The target was the copper-sensing transcriptional repressor CsoR from Bacillota, with the sequence: MEHKECTAPAECCRHKHREPAEYDALIKRLNRIEGQVRGVRGMVEREAYCTDILTQVSAIQAALNAFSRELLANHIHTCVVQDIQAGKLEVVDDLVSTIQKMMK

The starting design was a 90-residue minibinder: SGEEEESEEEKERRRREVAELMKRKAKEGIRFAKKNPEEAKREIEKLAGLSDEEAKELLKKEGVHEKDLDYGLLLFRLLVILIQAYLEQQ

The site was a mostly helical surface spanning roughly target residues 72 to 103, where nonpolar side chains such as I76, I84, L89, V96 and I99 lay among the polar H77, Q85, D93 and Q100. The binder met it with helices 1 and 4. All structures and binding outcomes were computational predictions, and none was measured. Each mutant was made from, and compared with, the best design so far, here called the working design.

## Mutant 1: position 82

The replacement was L to F at position 82, in helix 4, where leucine contacted target I76, V80 and I84. Its predicted effect on binding was unfavorable. No reliable pose emerged, so crowding by the larger ring remained a conjecture.

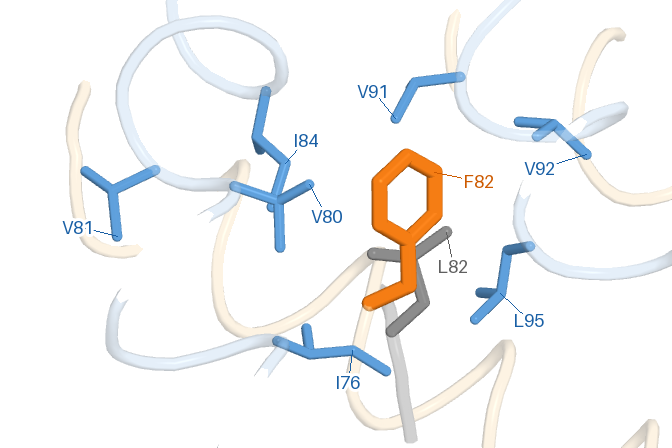
L to F at position 82 near target I76, V80 and I84, with the old side chain gray, the new one orange and target residues blue. Dashes in these pictures mark polar contacts in a single prediction; the text follows the consensus of the predictions, so the two can differ.

## Mutant 2: position 86

Y to L at position 86 removed a helix 4 ring lying against target I84 and Q85. The mutant was predicted to preserve affinity and was not adopted. Leucine reached both residues, suggesting that the ring was dispensable, although the backbone of binder Q89 lost its hydrogen bond to target Q85.

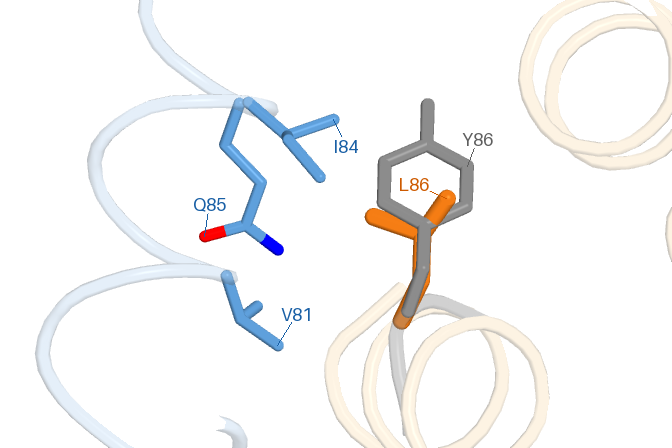
Y to L at position 86, beside target I84 and Q85.

## Mutant 3: position 78

L to I at position 78 reshaped a helix 4 side chain touching target L72 and I99. This mutant was expected to bind about as avidly as the working design, which stood. Isoleucine kept target I99 and traded L72 for L95, apparently an even exchange of nonpolar contacts.

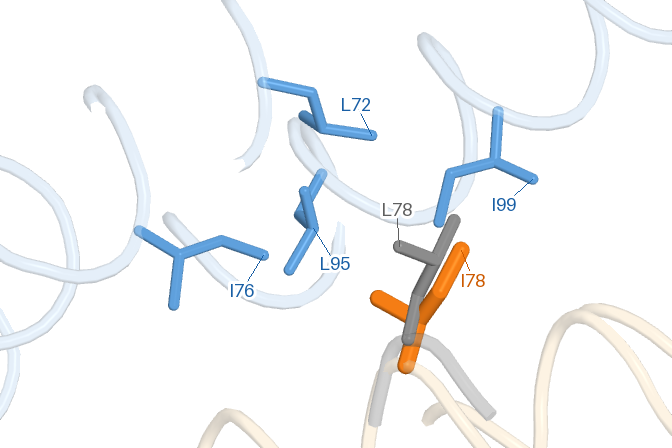
L to I at position 78, among target L72, L95 and I99.

## Mutant 4: position 27

K to L at position 27 replaced a helix 1 lysine that lay along target L89 and V92 and formed a salt bridge with D93. The modelled binder held on much as before, and lysine was retained. Leucine kept both nonpolar contacts without the bridge, while binder L82 lost target V80. The charge pair therefore seemed to contribute little.

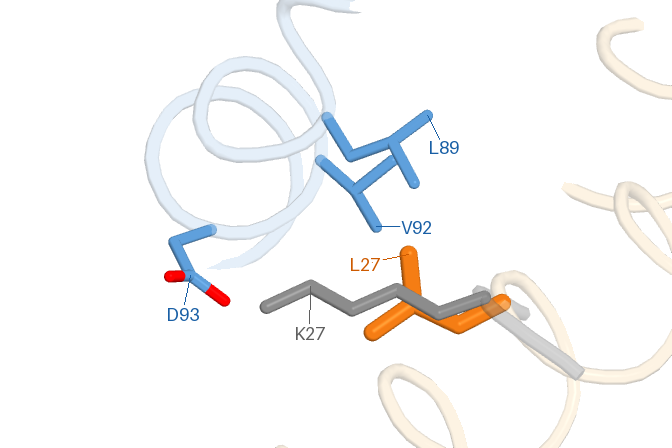
K to L at position 27, with target L89, V92 and D93.

## Mutant 5: position 78

L to P at position 78 again altered the leucine facing target L72 and I99. It beat the working design on predicted binding and was carried forward. Proline kept both partners, and binder L75, L79 and I81 gained contacts with target M103, V96 and I76, respectively. Binder Y71 lost target Q100, and binder L74 lost target I99. Proline usually disturbs helices, but here its constrained backbone may have seated helix 4 more favorably.

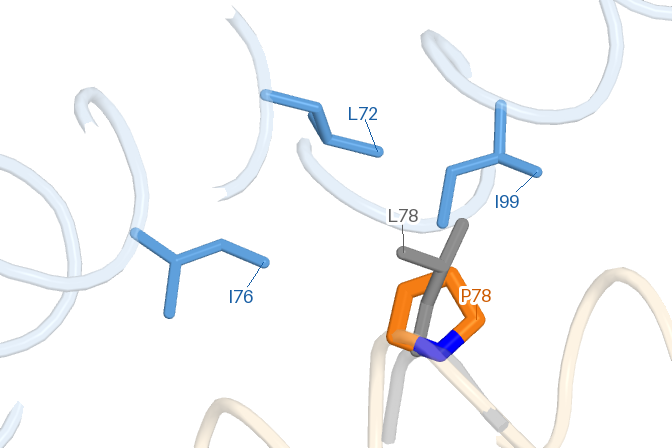
L to P at position 78, facing target L72, I76 and I99.

## Mutant 6: position 23

K to H at position 23 changed a helix 1 lysine resting against target D93 and V96. The computed effect on binding was strongly unfavorable. The complex could not be modelled with confidence, but histidine plausibly lacked the reach and positive charge suited to a place beside aspartate.

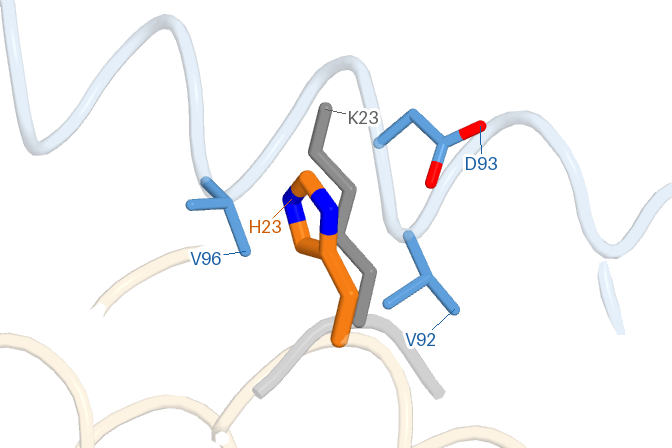
K to H at position 23, near target D93 and V96.

## Mutant 7: position 74

L to Q at position 74 affected a helix 4 leucine whose remaining partner was target M103. The mutant was classed as enhancing predicted affinity and became the working design. Glutamine touched the same methionine, so the contacts did not explain the gain. A polar amide may simply have suited the edge of the site.

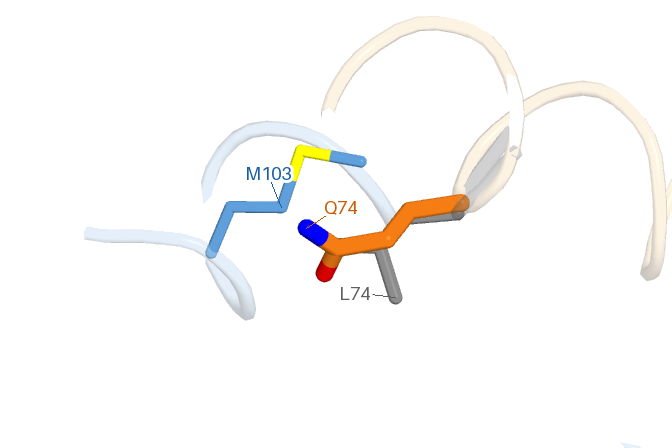
L to Q at position 74, beside target M103.

## Mutant 8: position 78

P to L at position 78 restored the original residue where proline met target L72 and I99. The mutant was expected to bind far less avidly than the working design. Leucine kept those partners and binder Y71 regained target Q100, but binder K27, L75 and L79 lost target V92, M103 and V96, respectively. This supported the inference that proline acted through the placement of other residues.

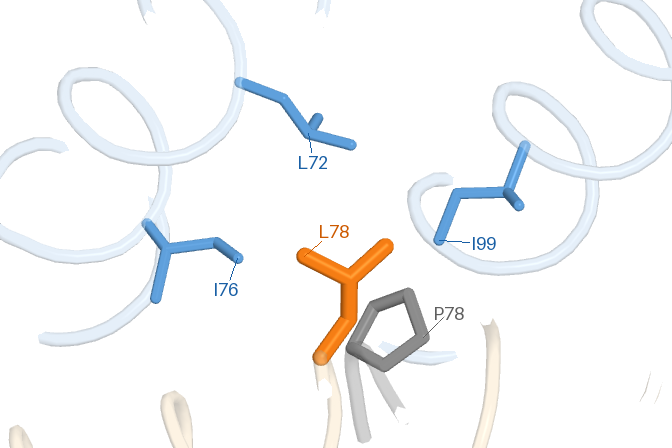
P to L at position 78, with target L72, I76 and I99.

## Mutant 9: position 30

I to M at position 30 replaced a helix 1 isoleucine spanning target I84 and L89. In the prediction, the binder held on much less tightly. Methionine retained only target L89, and new contacts from binder K23, L82 and Q89 did not compensate. The branched isoleucine probably fitted against target I84 better than a flexible chain could.

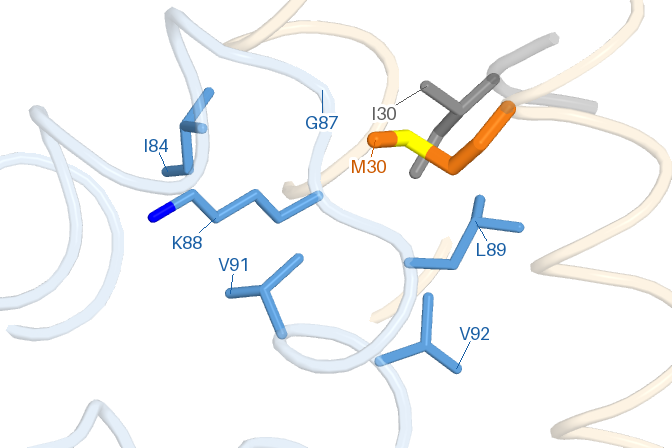
I to M at position 30, near target I84 and L89.

## Mutant 10: positions 86 and 89

Y to F at position 86 accompanied Q to H at position 89, both in helix 4. The tyrosine touched target I84 and Q85; the glutamine touched target V81 and hydrogen-bonded to the H77 backbone and, through its own backbone, to Q85. The pair lost to the working design on predicted binding. Only the bond to target H77 disappeared, which pointed to position 89, although the replacements were not separated.

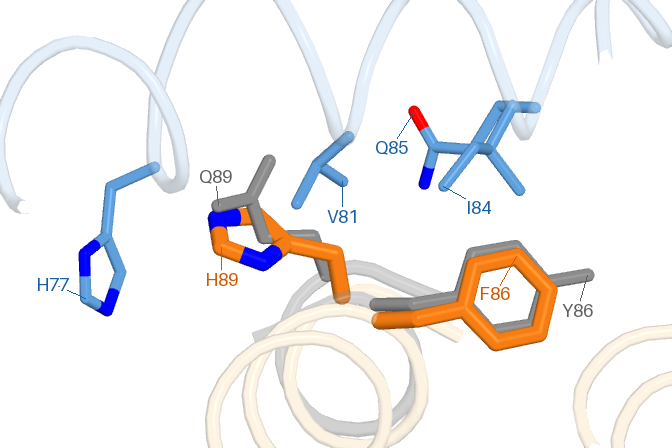
Y to F at position 86 and Q to H at position 89, with target H77, V81, I84 and Q85.

## Mutant 11: position 12

E to D at position 12 shortened a helix 1 residue with no persistent target partner. The predicted effect on binding was neutral, and glutamate stayed. Aspartate also made no lasting contact, the likely reason for the tie.

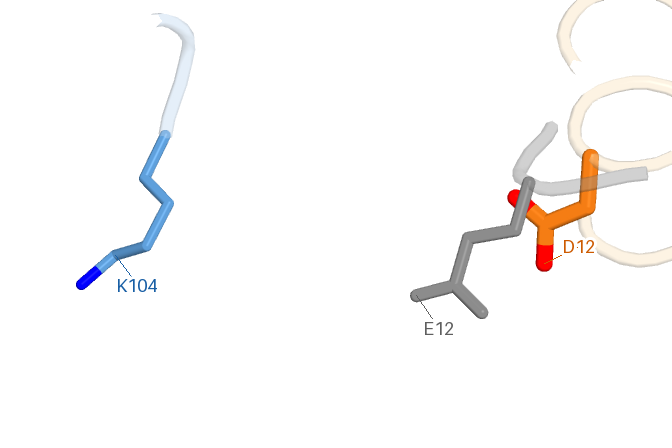
E to D at position 12, with target K104.

## Mutant 12: position 29

G to M at position 29 added a side chain to helix 1 where glycine had not steadily engaged the target. The mutant was predicted to lower affinity. Methionine found no partner either, although binder L82 gained target L95. The contacts left the loss unexplained; the added bulk may have disturbed the binder's own fold.

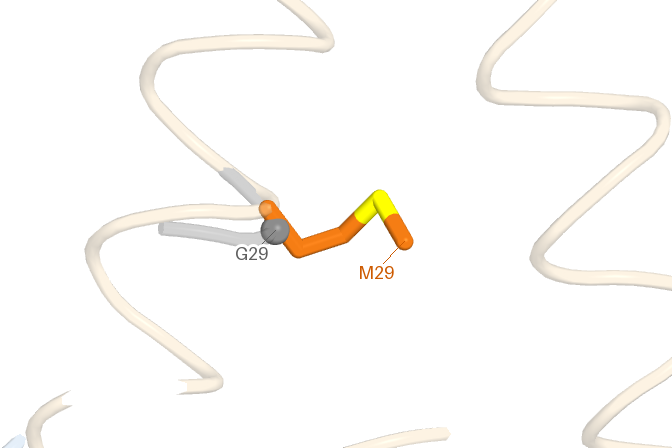
G to M at position 29, with no target residue close enough to show.

## Mutant 13: position 12

E to R at position 12 reversed the charge of the unengaged glutamate. The mutant was expected to bind about as avidly as the working design and was set aside. Arginine formed no stable contact, suggesting that charge mattered little here.

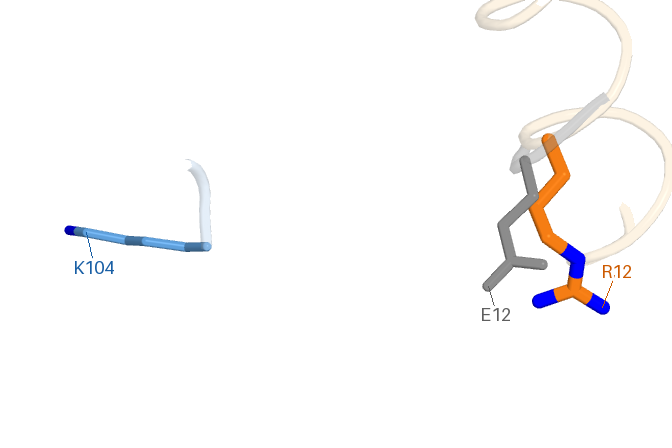
E to R at position 12, with target K104.

## Mutant 14: position 19

A to I at position 19 enlarged a helix 1 residue that only grazed target V96 and Q100. The modelled grip was essentially unchanged, and alanine remained. Isoleucine made fuller contact with both, but the extra surface apparently brought no net benefit.

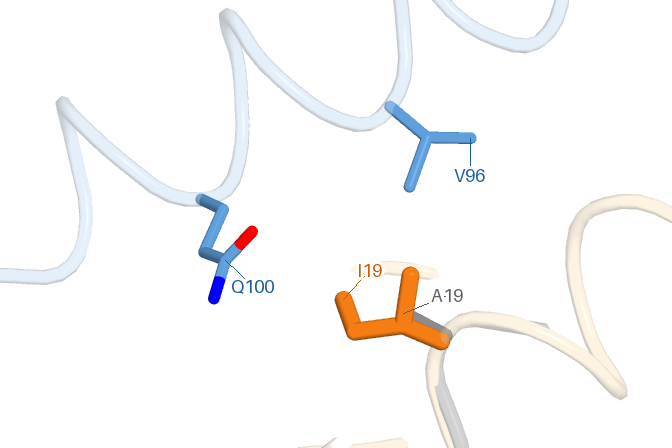
A to I at position 19, facing target V96 and Q100.

## Mutant 15: position 85

A to L at position 85 enlarged the helix 4 alanine lying against target H77. It fell far behind the working design on predicted binding. Leucine touched target H77 and V81, but binder Q89 lost its hydrogen bond to the H77 backbone. A small residue probably allowed the close approach that this bond required.

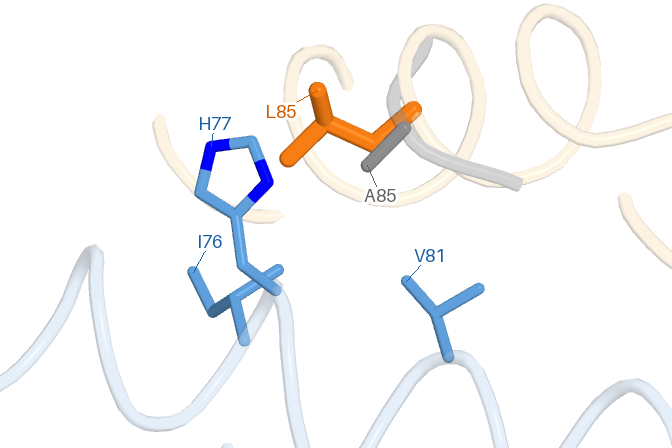
A to L at position 85, beside target H77 and V81.

## Mutant 16: positions 31 and 81

R to I at position 31, in helix 1, accompanied I to E at position 81, in helix 4. The arginine contacted target L89, while the isoleucine only brushed target I76 and H77. The computed effect on binding was favorable, and both replacements were carried forward. Binder I31 kept target L89, binder E81 lay against target H77 and hydrogen-bonded to it, and binder L82 gained target V81. Pairing a carboxylate with histidine was a plausible cause, but neither replacement was tested alone.

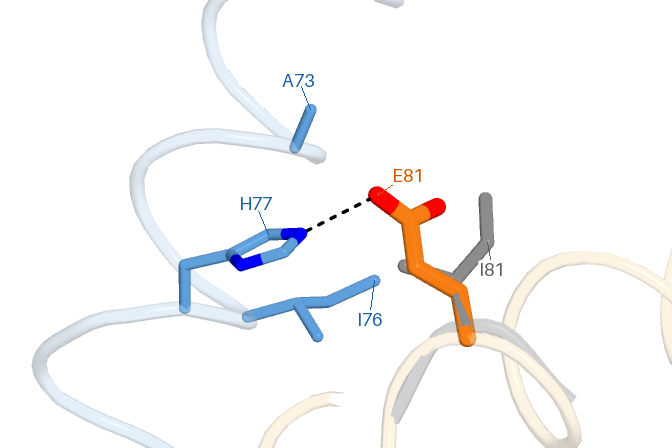
I to E at position 81, near target A73, I76 and H77.

## Mutant 17: position 82

L to F at position 82 recurred, with leucine now contacting target I76, V80, V81 and I84. The mutant was predicted to lower affinity sharply. Phenylalanine added target L95, and binder L79 and Y86 also gained contacts, but binder E81 lost target H77 entirely and binder L75 lost target V96. The ring seemed to fit only by displacing its neighbors.

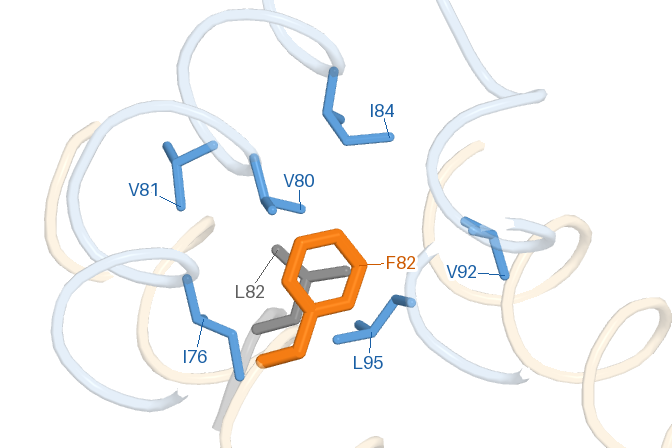
L to F at position 82, among target I76, V80, V81, I84 and L95.

## Mutant 18: position 89

Q to L at position 89 replaced the glutamine that touched target V81 and hydrogen-bonded to the H77 backbone. The binder was predicted to hold on less tightly. Leucine kept target V81 but could not form the bond, and binder L75 lost target V96. As with histidine here, the missing hydrogen bond was a likely cause.

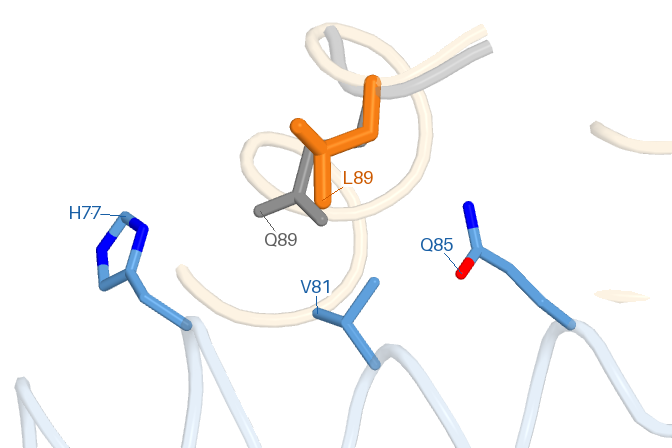
Q to L at position 89, with target H77, V81 and Q85.

## Mutant 19: positions 30 and 79

I to Y at position 30 accompanied L to M at position 79, in helix 4. The isoleucine contacted target I84 and L89, and the leucine target V96. The pair trailed the working design on predicted binding. Tyrosine kept both partners and hydrogen-bonded to the target I84 backbone, while methionine added target L95. However, binder K34 lost its own bond to that backbone, and binder I31 and Y86 lost target L89 and I84, respectively. Crowding by tyrosine was plausible, though methionine's share was unknown.

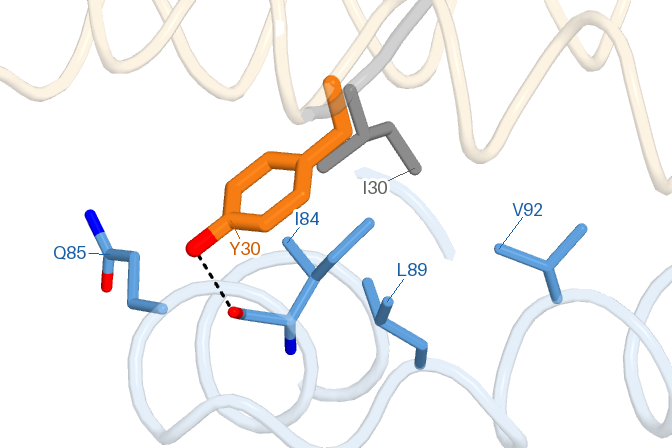
I to Y at position 30, near target I84 and L89.

## The final design and its interface

The best design overall was mutant 16: SGEEEESEEEKERRRREVAELMKRKAKEGIIFAKKNPEEAKREIEKLAGLSDEEAKELLKKEGVHEKDLDYGLQLFRPLVELIQAYLEQQ

It carried R to I at position 31, L to Q at position 74, L to P at position 78 and I to E at position 81. Its predicted binding was far better than that of the start, and its interface was modelled with confidence.

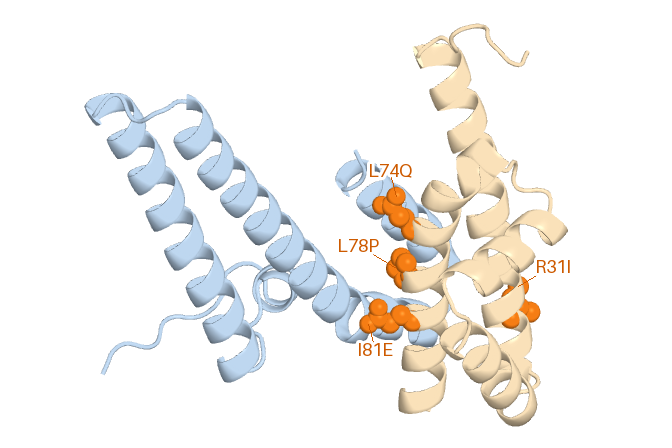
The final complex, with the target pale blue, the binder pale orange and side chains that differ from the start as orange spheres.

The predictions favored a closely fitted nonpolar center, with binder L82 against target I76, V80, V81 and I84, binder I30 across target I84 and L89, and binder L75 and L79 over target V96. Proline was preferred at binder position 78 and a small alanine at 85, whereas position 86 accepted tyrosine or leucine.

Around this center, they favored polar binder residues: K23 beside target D93, Q74 beside target M103, and Q89 bonded to the target H77 backbone. Binder E81, which also engaged H77, was favored jointly with I31. Binder positions 12, 19 and 27 tolerated the replacements tried. The changes to avoid were histidine at 23, a return to leucine at 78, loss of the amide at 89, and longer or bulkier side chains at 29, 30, 82 and 85, which weakened predicted binding even when they added contacts.